Biochemist: The starting design is a 92-residue minibinder: SRARLLRDARELYKNVDAGFDYGVPPENIVENALGFAKKRFRNVDEKEARELIRGLVKEFGEYLEQGKSQRELYELVKSFVEFMRKLYGPNQ
Its target is Stage 0 sporulation protein A homolog: MARIMVAEDEKQMQDIIVEYMRRGGHSCVTAEDGIEALALLKEDCADLLILDVMMPHLDGFTVCRLVRERSGIPIILLTARAAEEDKLKGYEFGADDYMTKPFSPRVLLAKVNALLRRTSARELEAEALSAGKITLMPSARKVYVDGQEAALTHMEYELLFFFLSHPGMVFTREQLLDRIWGYDFAGNSRTVDTHVKTLRQKLGSEGQWIVTLIRSGYKFEVRL

Structure prediction before any mutation:
């Protein structure tokens, strides 16, 4: 199972693609134009991008090029242009494959599955985070301290996951609030302090690795 | 409703922010935001709205150059959406 982003401005075509991806056991997220697709990809919400070339405001070739500057996710272009020169242009912008319209949704699903098989092994290799005696298993949303499961609340888990993902980096309370609770959260930065306190308590001696930096914020650093 | 305001503000913010983050030409960001406005507000005057959106996009870029926080950037966009709702009215 994977998260497939479908960037297509024609609703009928989008719905057909989504139906077949779901029949293939995948979840879908949809974008109606190129900038919306970029916004969703910035949230790291897709394992593969199906991208129509002809979209309003920002065409699919441009989206493909921009995505490739920072991401290696598989990209399949949908194009009405069958000429060999146009297909070669798609590969020059970094597409992994293409489909010429009109296309078989079953063939598109087969291409999706082939590309995903190459990617899935990498995700399995990157699942666990460890530091000191702490082990975080994202696939199970479980945390162990010295081999014993720690019962974290949702926000304590997210806070720890963030720290383990950014070892040694200093974050202000405002940065942590925005990154973890969201920039539209109505509370204040003292929420961060409360959650750091409760998280430290649940980590026991390993809570010492969450370091308070007076007037600067927090960092996570294991010292030997 | 207030929920719709917050949803619209979040969506417009994400699009504009991603546009700048990926290096999309400002003119394309403006046209995307204009399309957004035409869907969300009543009887949008295209010429007027485009000019207002150019102002938003310019100010957003200035905030980025000044190192403004993500929250400050979001509040800029939210204030703009509030203004547009007062000017044109929500579509529903």
């Amino acid at each position: 199972m994977a998260r497939i982003m479908v960037a297509e401005d024609e609703k009928q075509m989008q719905d057909i693609i989504v139906e077949y991806m779901r029949r293939g056991g995948h979840s879908c997220v949809t974008a109606e134009d190129g900038i919306e697709a970029l916004a969703l990809l910035k949230e790291d919400c897709a394992d593969l991008l199906i991208l129509d070339v002809m979209m309003p405001h920002l065409d699919g070739f441009t989206v493909c090029r921009l995505v490739r500057e920072r991401s290696g996710i598989p990209i399949i272009l949908l194009t009405a242009r069958a000429a060999e020169e146009d297909k070669l242009k798609g590969y020059e912008f970094g597409a992994d494959d293409y489909m010429t319209k009109p296309f078989s949704p079953r063939v598109l699903l087969a291409k999706v599955n082939a590309l995903l098989r190459r990617t899935s092994a990498r995700e399995l290799e990157a699942e666990a985070l460890s530091a000191g005696k702490i082990t975080l298993m994202p696939s199970a949303r479980k945390v162990y301290v010295d081999g014993q499961e720690a019962a974290l609340t949702h926000m304590e888990y997210e806070l720890l996951f963030f720290f383990l993902s950014h070892p040694g980096m200093v974050f202000t309370r405002e940065q942590l609030l925005d990154r973890i609770w969201g920039y539209d959260f109505a509370g204040n930065s003292r929420t961060v302090d409360t959650h750091v306190k409760t998280l430290r308590q649940k980590l026991g001696s390993e809570g010492q690795w969450i370091v308070t930096l007076i007037r600067s914020g927090y960092k996570f650093e294991v010292r030997l | 409703s207030r929920a719709r305001l917050l949803r619209d503000a979040r969506e417009l913010y994400k699009n504009v922010d991603a546009g700048f983050d990926y290096g999309v030409p400002p003119e394309n960001i403006v046209e995307n935001a204009l399309g957004f406005a035409k869907k969300r507000f009543r009887n949008v005057d295209e010429k007027e709205a485009r000019e207002l959106i150019r102002g938003l996009v310019k100010e957003f870029g200035e905030y980025l150059e000044q190192g403004k926080s993500q929250r400050e950037l979001y509040e800029l966009v939210k204030s703009f959406v509030e203004f547009m709702r007062k000017l044109y009215g929500p579509n529903q």
How does it sit?

Structural biologist: All structures and binding changes here are computed from modelled interfaces, not measured. The binder's first helix lays Ala18 and Tyr22 against target Leu38, while its Lys14, Asp17 and Asp21 form salt bridges with target Glu43, Lys42 and Arg70. Val24, in the following loop, covers target Ile35 and Leu58. The second helix meets target Glu32, Asp33 and His57.

Biochemist: With that as our reference, what is expected from asparagine 32 to glutamine, leucine 73 to lysine and lysine 86 to glutamate?

Structural biologist: Improved binding is expected, so this mutant becomes the reference. Gln32 keeps the hydrogen bond to target Asp33 and, perhaps through its extra length, also packs against it, though binder Asn28 leaves target Leu58. The other mutations, in helix four, make no lasting contact but could contribute.

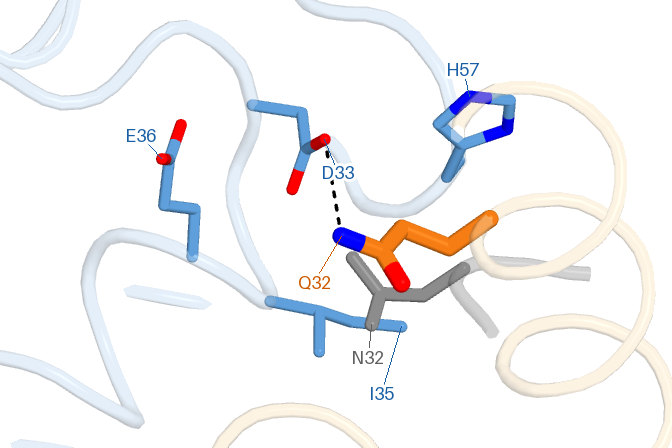
Asparagine 32 (gray) to glutamine (orange), with target Asp33, Ile35 and His57 in blue. Here and below, any dashes link polar atoms that lie close in one sampled model; only those that persist from model to model count as bonds in the text.

Biochemist: Is aspartate 21 to glutamate with glutamine 32 to phenylalanine predicted to improve on that?

Structural biologist: No, a predicted step backward. Glu21 keeps salt bridges to target Lys42 and Arg70, but Phe32 cannot hydrogen-bond to target Asp33, a plausible cost. Binder Lys39 also loses its bridge to target Glu32.

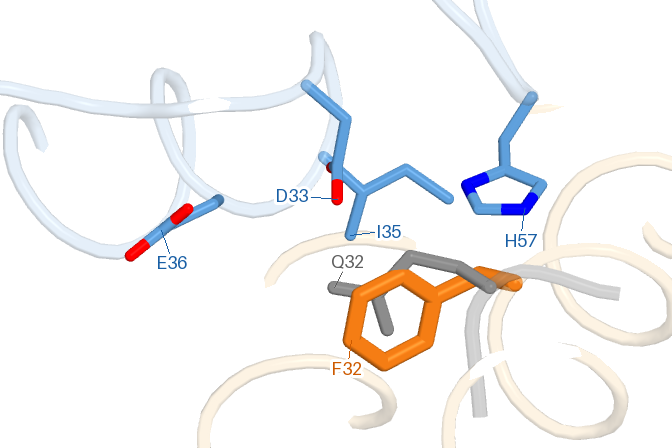
Glutamine 32 to phenylalanine, beside target Asp33, Ile35 and His57.

Biochemist: Would glycine 35 to serine, isoleucine 53 to alanine and phenylalanine 83 to lysine reinforce the interaction?

Structural biologist: Yes, it is likely reinforced, and all three carry forward. Ser35 brushes target His57, where glycine had no stable contact; the others stay clear of the target. That light touch hardly explains the gain.

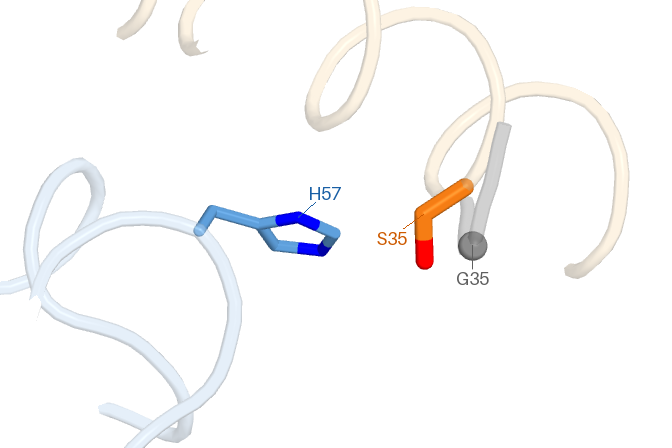
Glycine 35 to serine, near target His57.

Biochemist: What happens with tyrosine 13 to phenylalanine, valine 24 to leucine and glutamate 31 to phenylalanine?

Structural biologist: Predicted binding goes down sharply. Leu24 still covers target Ile35 and Leu58, and Phe31 rests more fully on target His57, but binder positions 13 and 70 lose target Tyr183. No single mutation can be blamed.

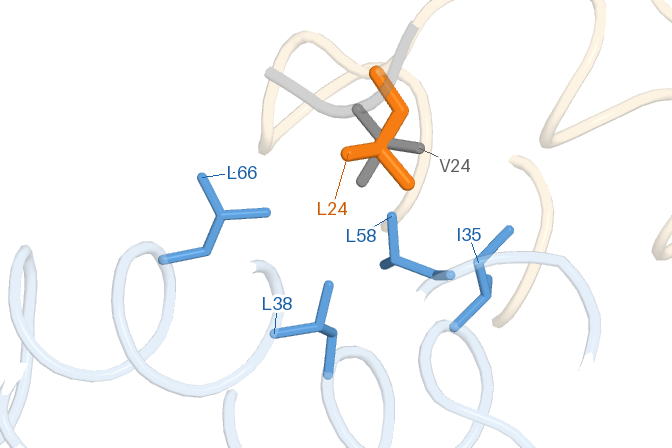
Valine 24 to leucine, with target Ile35, Leu38 and Leu58.

Biochemist: What are glutamate 11 to glutamine and glutamine 70 to arginine likely to do?

Structural biologist: They are expected to enhance binding, making this the reference. Neither new residue holds onto the target. Binder positions 13 and 70 release target Tyr183, and binder Arg10 and Arg71 lose bridges to target Asp184 and Asp178. These losses don't explain the gain, but suggest that patch is dispensable.

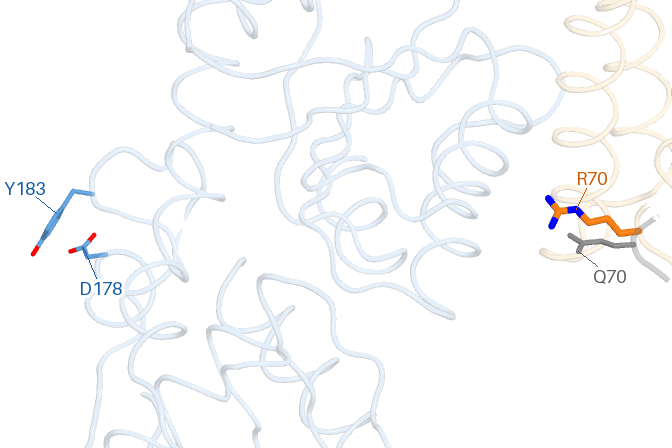
Glutamine 70 to arginine, with target Asp178 and Tyr183.

Biochemist: What should we expect from aspartate 17 to threonine and asparagine 28 to phenylalanine?

Structural biologist: Greatly diminished binding is predicted. Neutral Thr17 only grazes target Lys42, losing the salt bridge. Phe28 lies against target His57 and Leu58 but gives up the hydrogen bond to the His57 backbone. Added packing seems a poor substitute for those polar links.

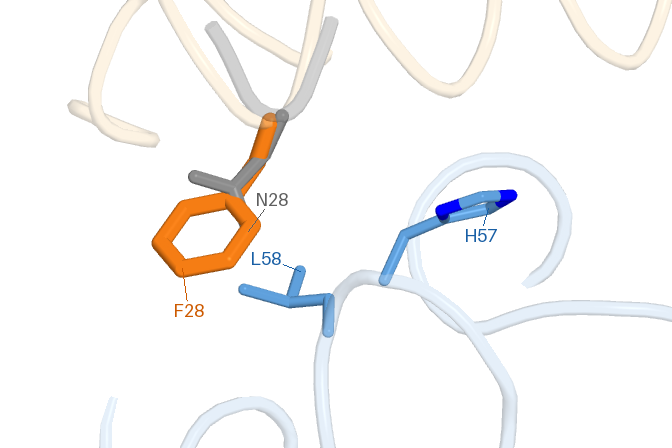
Asparagine 28 to phenylalanine, beside target His57 and Leu58.

Biochemist: Does lysine 14 to glutamine with glutamine 32 to tryptophan improve on the reference?

Structural biologist: No, it is modelled as a step backward. Trp32 still hydrogen-bonds to target Asp33 but no longer packs against it. Gln14 lacks the charge that paired with target Glu43 and merely skims target Ala39. Either loss could matter.

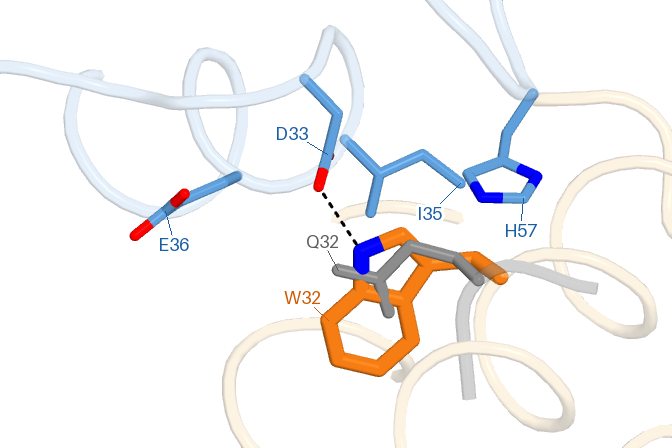
Glutamine 32 to tryptophan, with target Asp33, Ile35 and His57.

Biochemist: Are asparagine 15 to glutamate and glutamate 31 to glutamine likely to reinforce the interaction?

Structural biologist: No, it is likely badly undermined. Binder Asn15 lightly touches target Glu36; glutamate there brings two negative charges together, presumably repelling. Gln31 settles against target His57, while binder Gln32 loses its packing on that histidine and target Asp33.

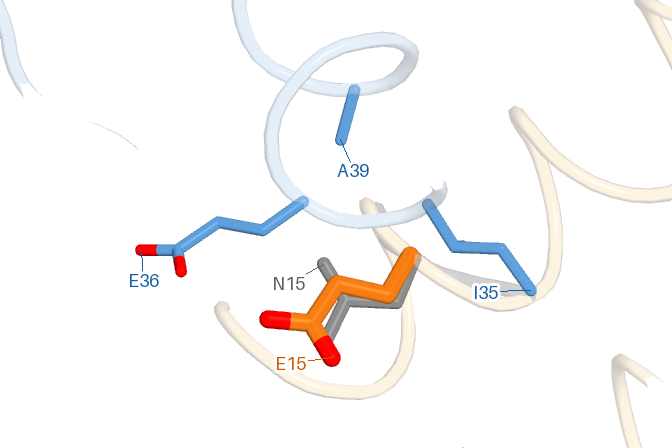
Asparagine 15 to glutamate near target Glu36, with the old binder overlaid on the new pose.

Biochemist: What happens with tyrosine 22 to phenylalanine and asparagine 28 to phenylalanine?

Structural biologist: Computed binding goes down. Phe22 retains the ring's contacts with target Leu38, Leu66 and Arg70, whereas Phe28 again forfeits the backbone hydrogen bond to target His57. That points toward position 28 without isolating it.

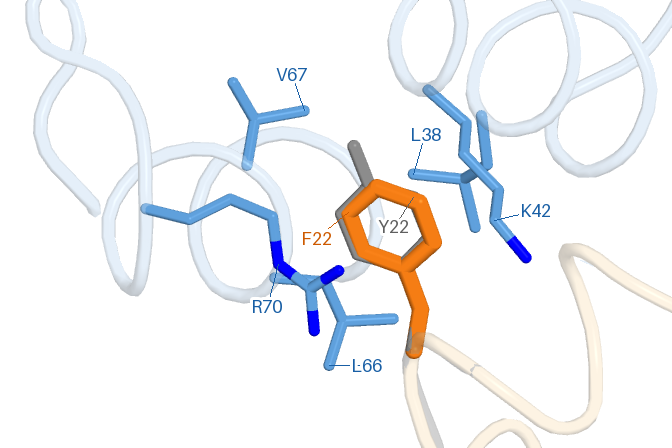
Tyrosine 22 to phenylalanine among target Leu38, Leu66 and Arg70, with the old binder overlaid on the new pose.

Biochemist: What might aspartate 21 to asparagine, glutamate 31 to arginine and glutamine 32 to glutamate do?

Structural biologist: They are expected to diminish binding greatly. Asn21 hydrogen-bonds to target Arg70 but loses the salt bridges. Binder Glu32 puts a negative charge beside target Asp33, where glutamine offers a hydrogen bond. Arg31 leans on target His57, apparently without compensating.

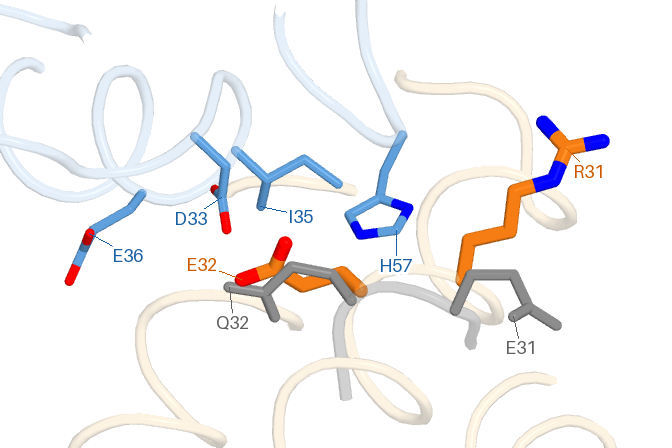
Glutamine 32 to glutamate and glutamate 31 to arginine, near target Asp33 and His57.

Biochemist: What is the outlook for tyrosine 22 to methionine, valine 24 to proline and lysine 39 to valine?

Structural biologist: The predicted outcome is much weaker binding. No reliable placement emerges, so the new contacts are unknown. The mutant removes the ring on the target's leucines and the charge facing target Glu32, and proline may reshape the loop.

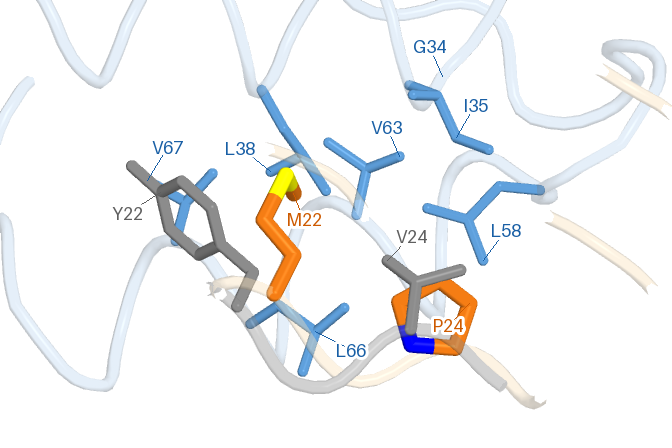
Tyrosine 22 to methionine and valine 24 to proline, overlaid on the earlier pose near target Ile35, Leu38 and Leu66.

Biochemist: Would lysine 14 to tyrosine, aspartate 21 to glutamine and asparagine 28 to tryptophan be an improvement?

Structural biologist: No, a large predicted step backward. The pose is uncertain, but the mutant replaces the partners of target Glu43, Arg70 and the His57 backbone, plausibly removing too many anchors.

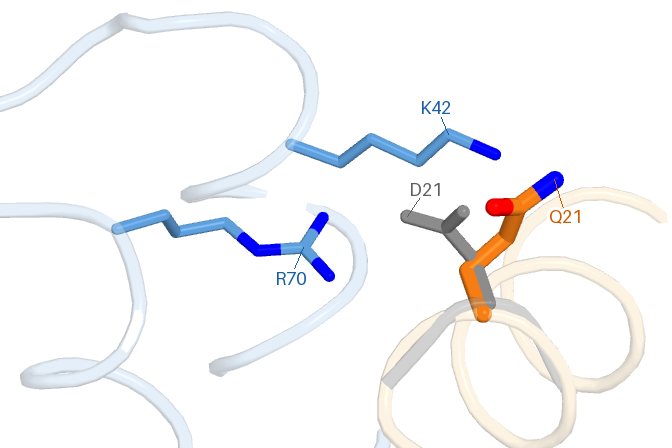
Aspartate 21 to glutamine, overlaid on the earlier pose beside target Lys42 and Arg70.

Biochemist: Do aspartate 17 to isoleucine, aspartate 21 to glutamate and asparagine 28 to leucine reinforce the interaction?

Structural biologist: No, they likely undermine it severely. Ile17 loses target Lys42; Glu21 keeps that lysine but here loses target Arg70. Leu28 touches target His57 without the backbone hydrogen bond.

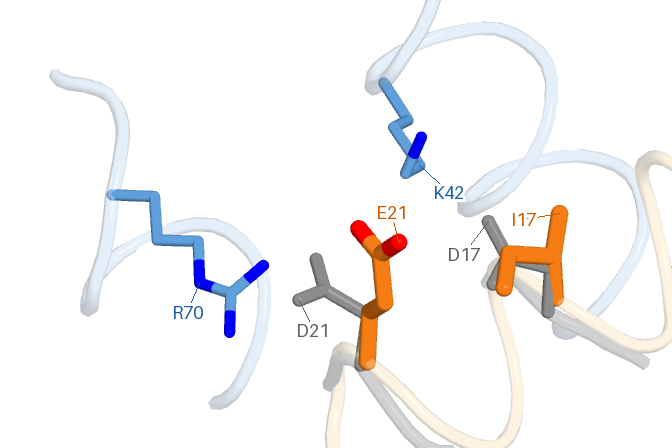
Aspartate 21 to glutamate and aspartate 17 to isoleucine, with target Lys42 and Arg70.

Biochemist: How does binding respond to tyrosine 22 to tryptophan and glutamine 32 to serine?

Structural biologist: It is predicted to fall. Trp22 adds contacts with target Leu41 and Val67 and a hydrogen bond to the target's Leu38 backbone. However, the shorter Ser32 loses target His57 while still bonding to Asp33, and binder Asp21 loses its bridge to target Lys42. The losses may outweigh the gains.

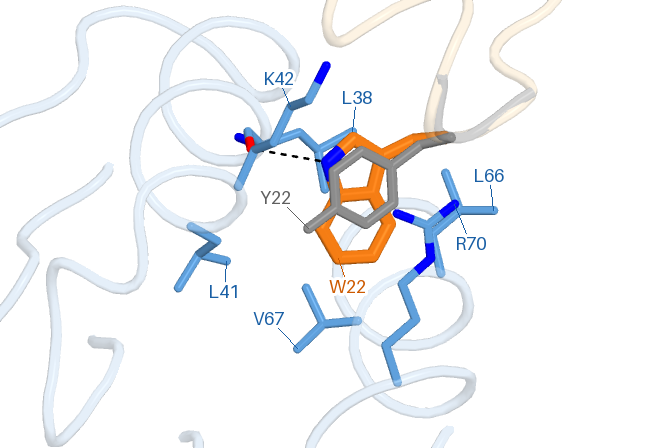
Tyrosine 22 to tryptophan among target Leu38, Leu41 and Val67, with the old binder overlaid on the new pose.

Biochemist: What would lysine 14 to tyrosine, alanine 18 to glutamate and glutamine 32 to threonine do?

Structural biologist: They sharply diminish modelled binding, with no dependable pose. Binder Ala18 normally nestles against target Leu38 and Ala39, where a larger, charged residue may fit poorly. Tyr14 also cannot form the salt bridge to target Glu43.

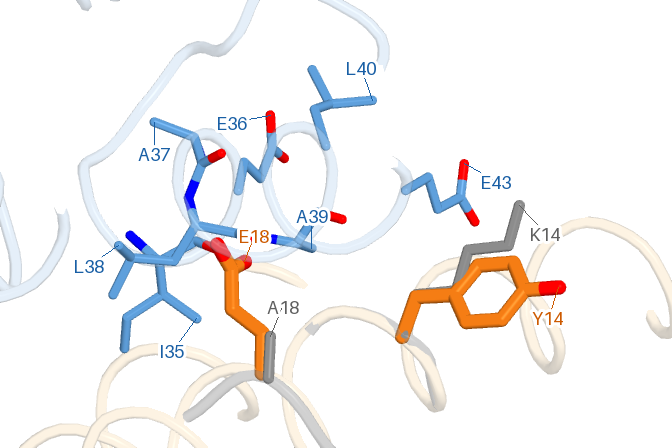
Lysine 14 to tyrosine and alanine 18 to glutamate, overlaid on the earlier pose near target Leu38, Ala39 and Glu43.

Biochemist: Which design is best overall?

Structural biologist: The reference carrying Gln11, Gln32, Ser35, Ala53, Arg70, Lys73, Lys83 and Glu86. Its interface is confidently modelled, and it is predicted to bind far better than the start: SRARLLRDARQLYKNVDAGFDYGVPPENIVEQALSFAKKRFRNVDEKEARELARGLVKEFGEYLEQGKSRREKYELVKSFVEKMRELYGPNQ

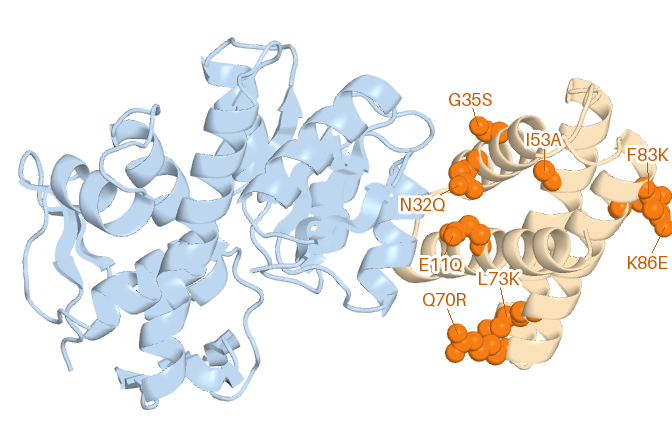
The final complex, with the target pale blue, the binder pale orange and the changed side chains as orange spheres.

Biochemist: So what does this target want?

Structural biologist: The predictions favor a hydrophobic center ringed by matched polar groups, though grouped mutations leave individual roles inferred. On the binder, keep small Ala18, aromatic Tyr22 and compact Val24 over target Ile35, Leu38, Leu58 and Leu66. Keep aspartates at 17 and 21 facing target Lys42 and Arg70, and lysines at 14 and 39 facing target Glu43 and Glu32. The amides of binder Asn28 and Gln32 suit the target's His57 backbone and Asp33, with binder Ser35 resting against that histidine. Avoid acids beside target Asp33 or Glu36, charged bulk at binder position 18, and trading hydrogen bonds or salt bridges for larger hydrophobic side chains.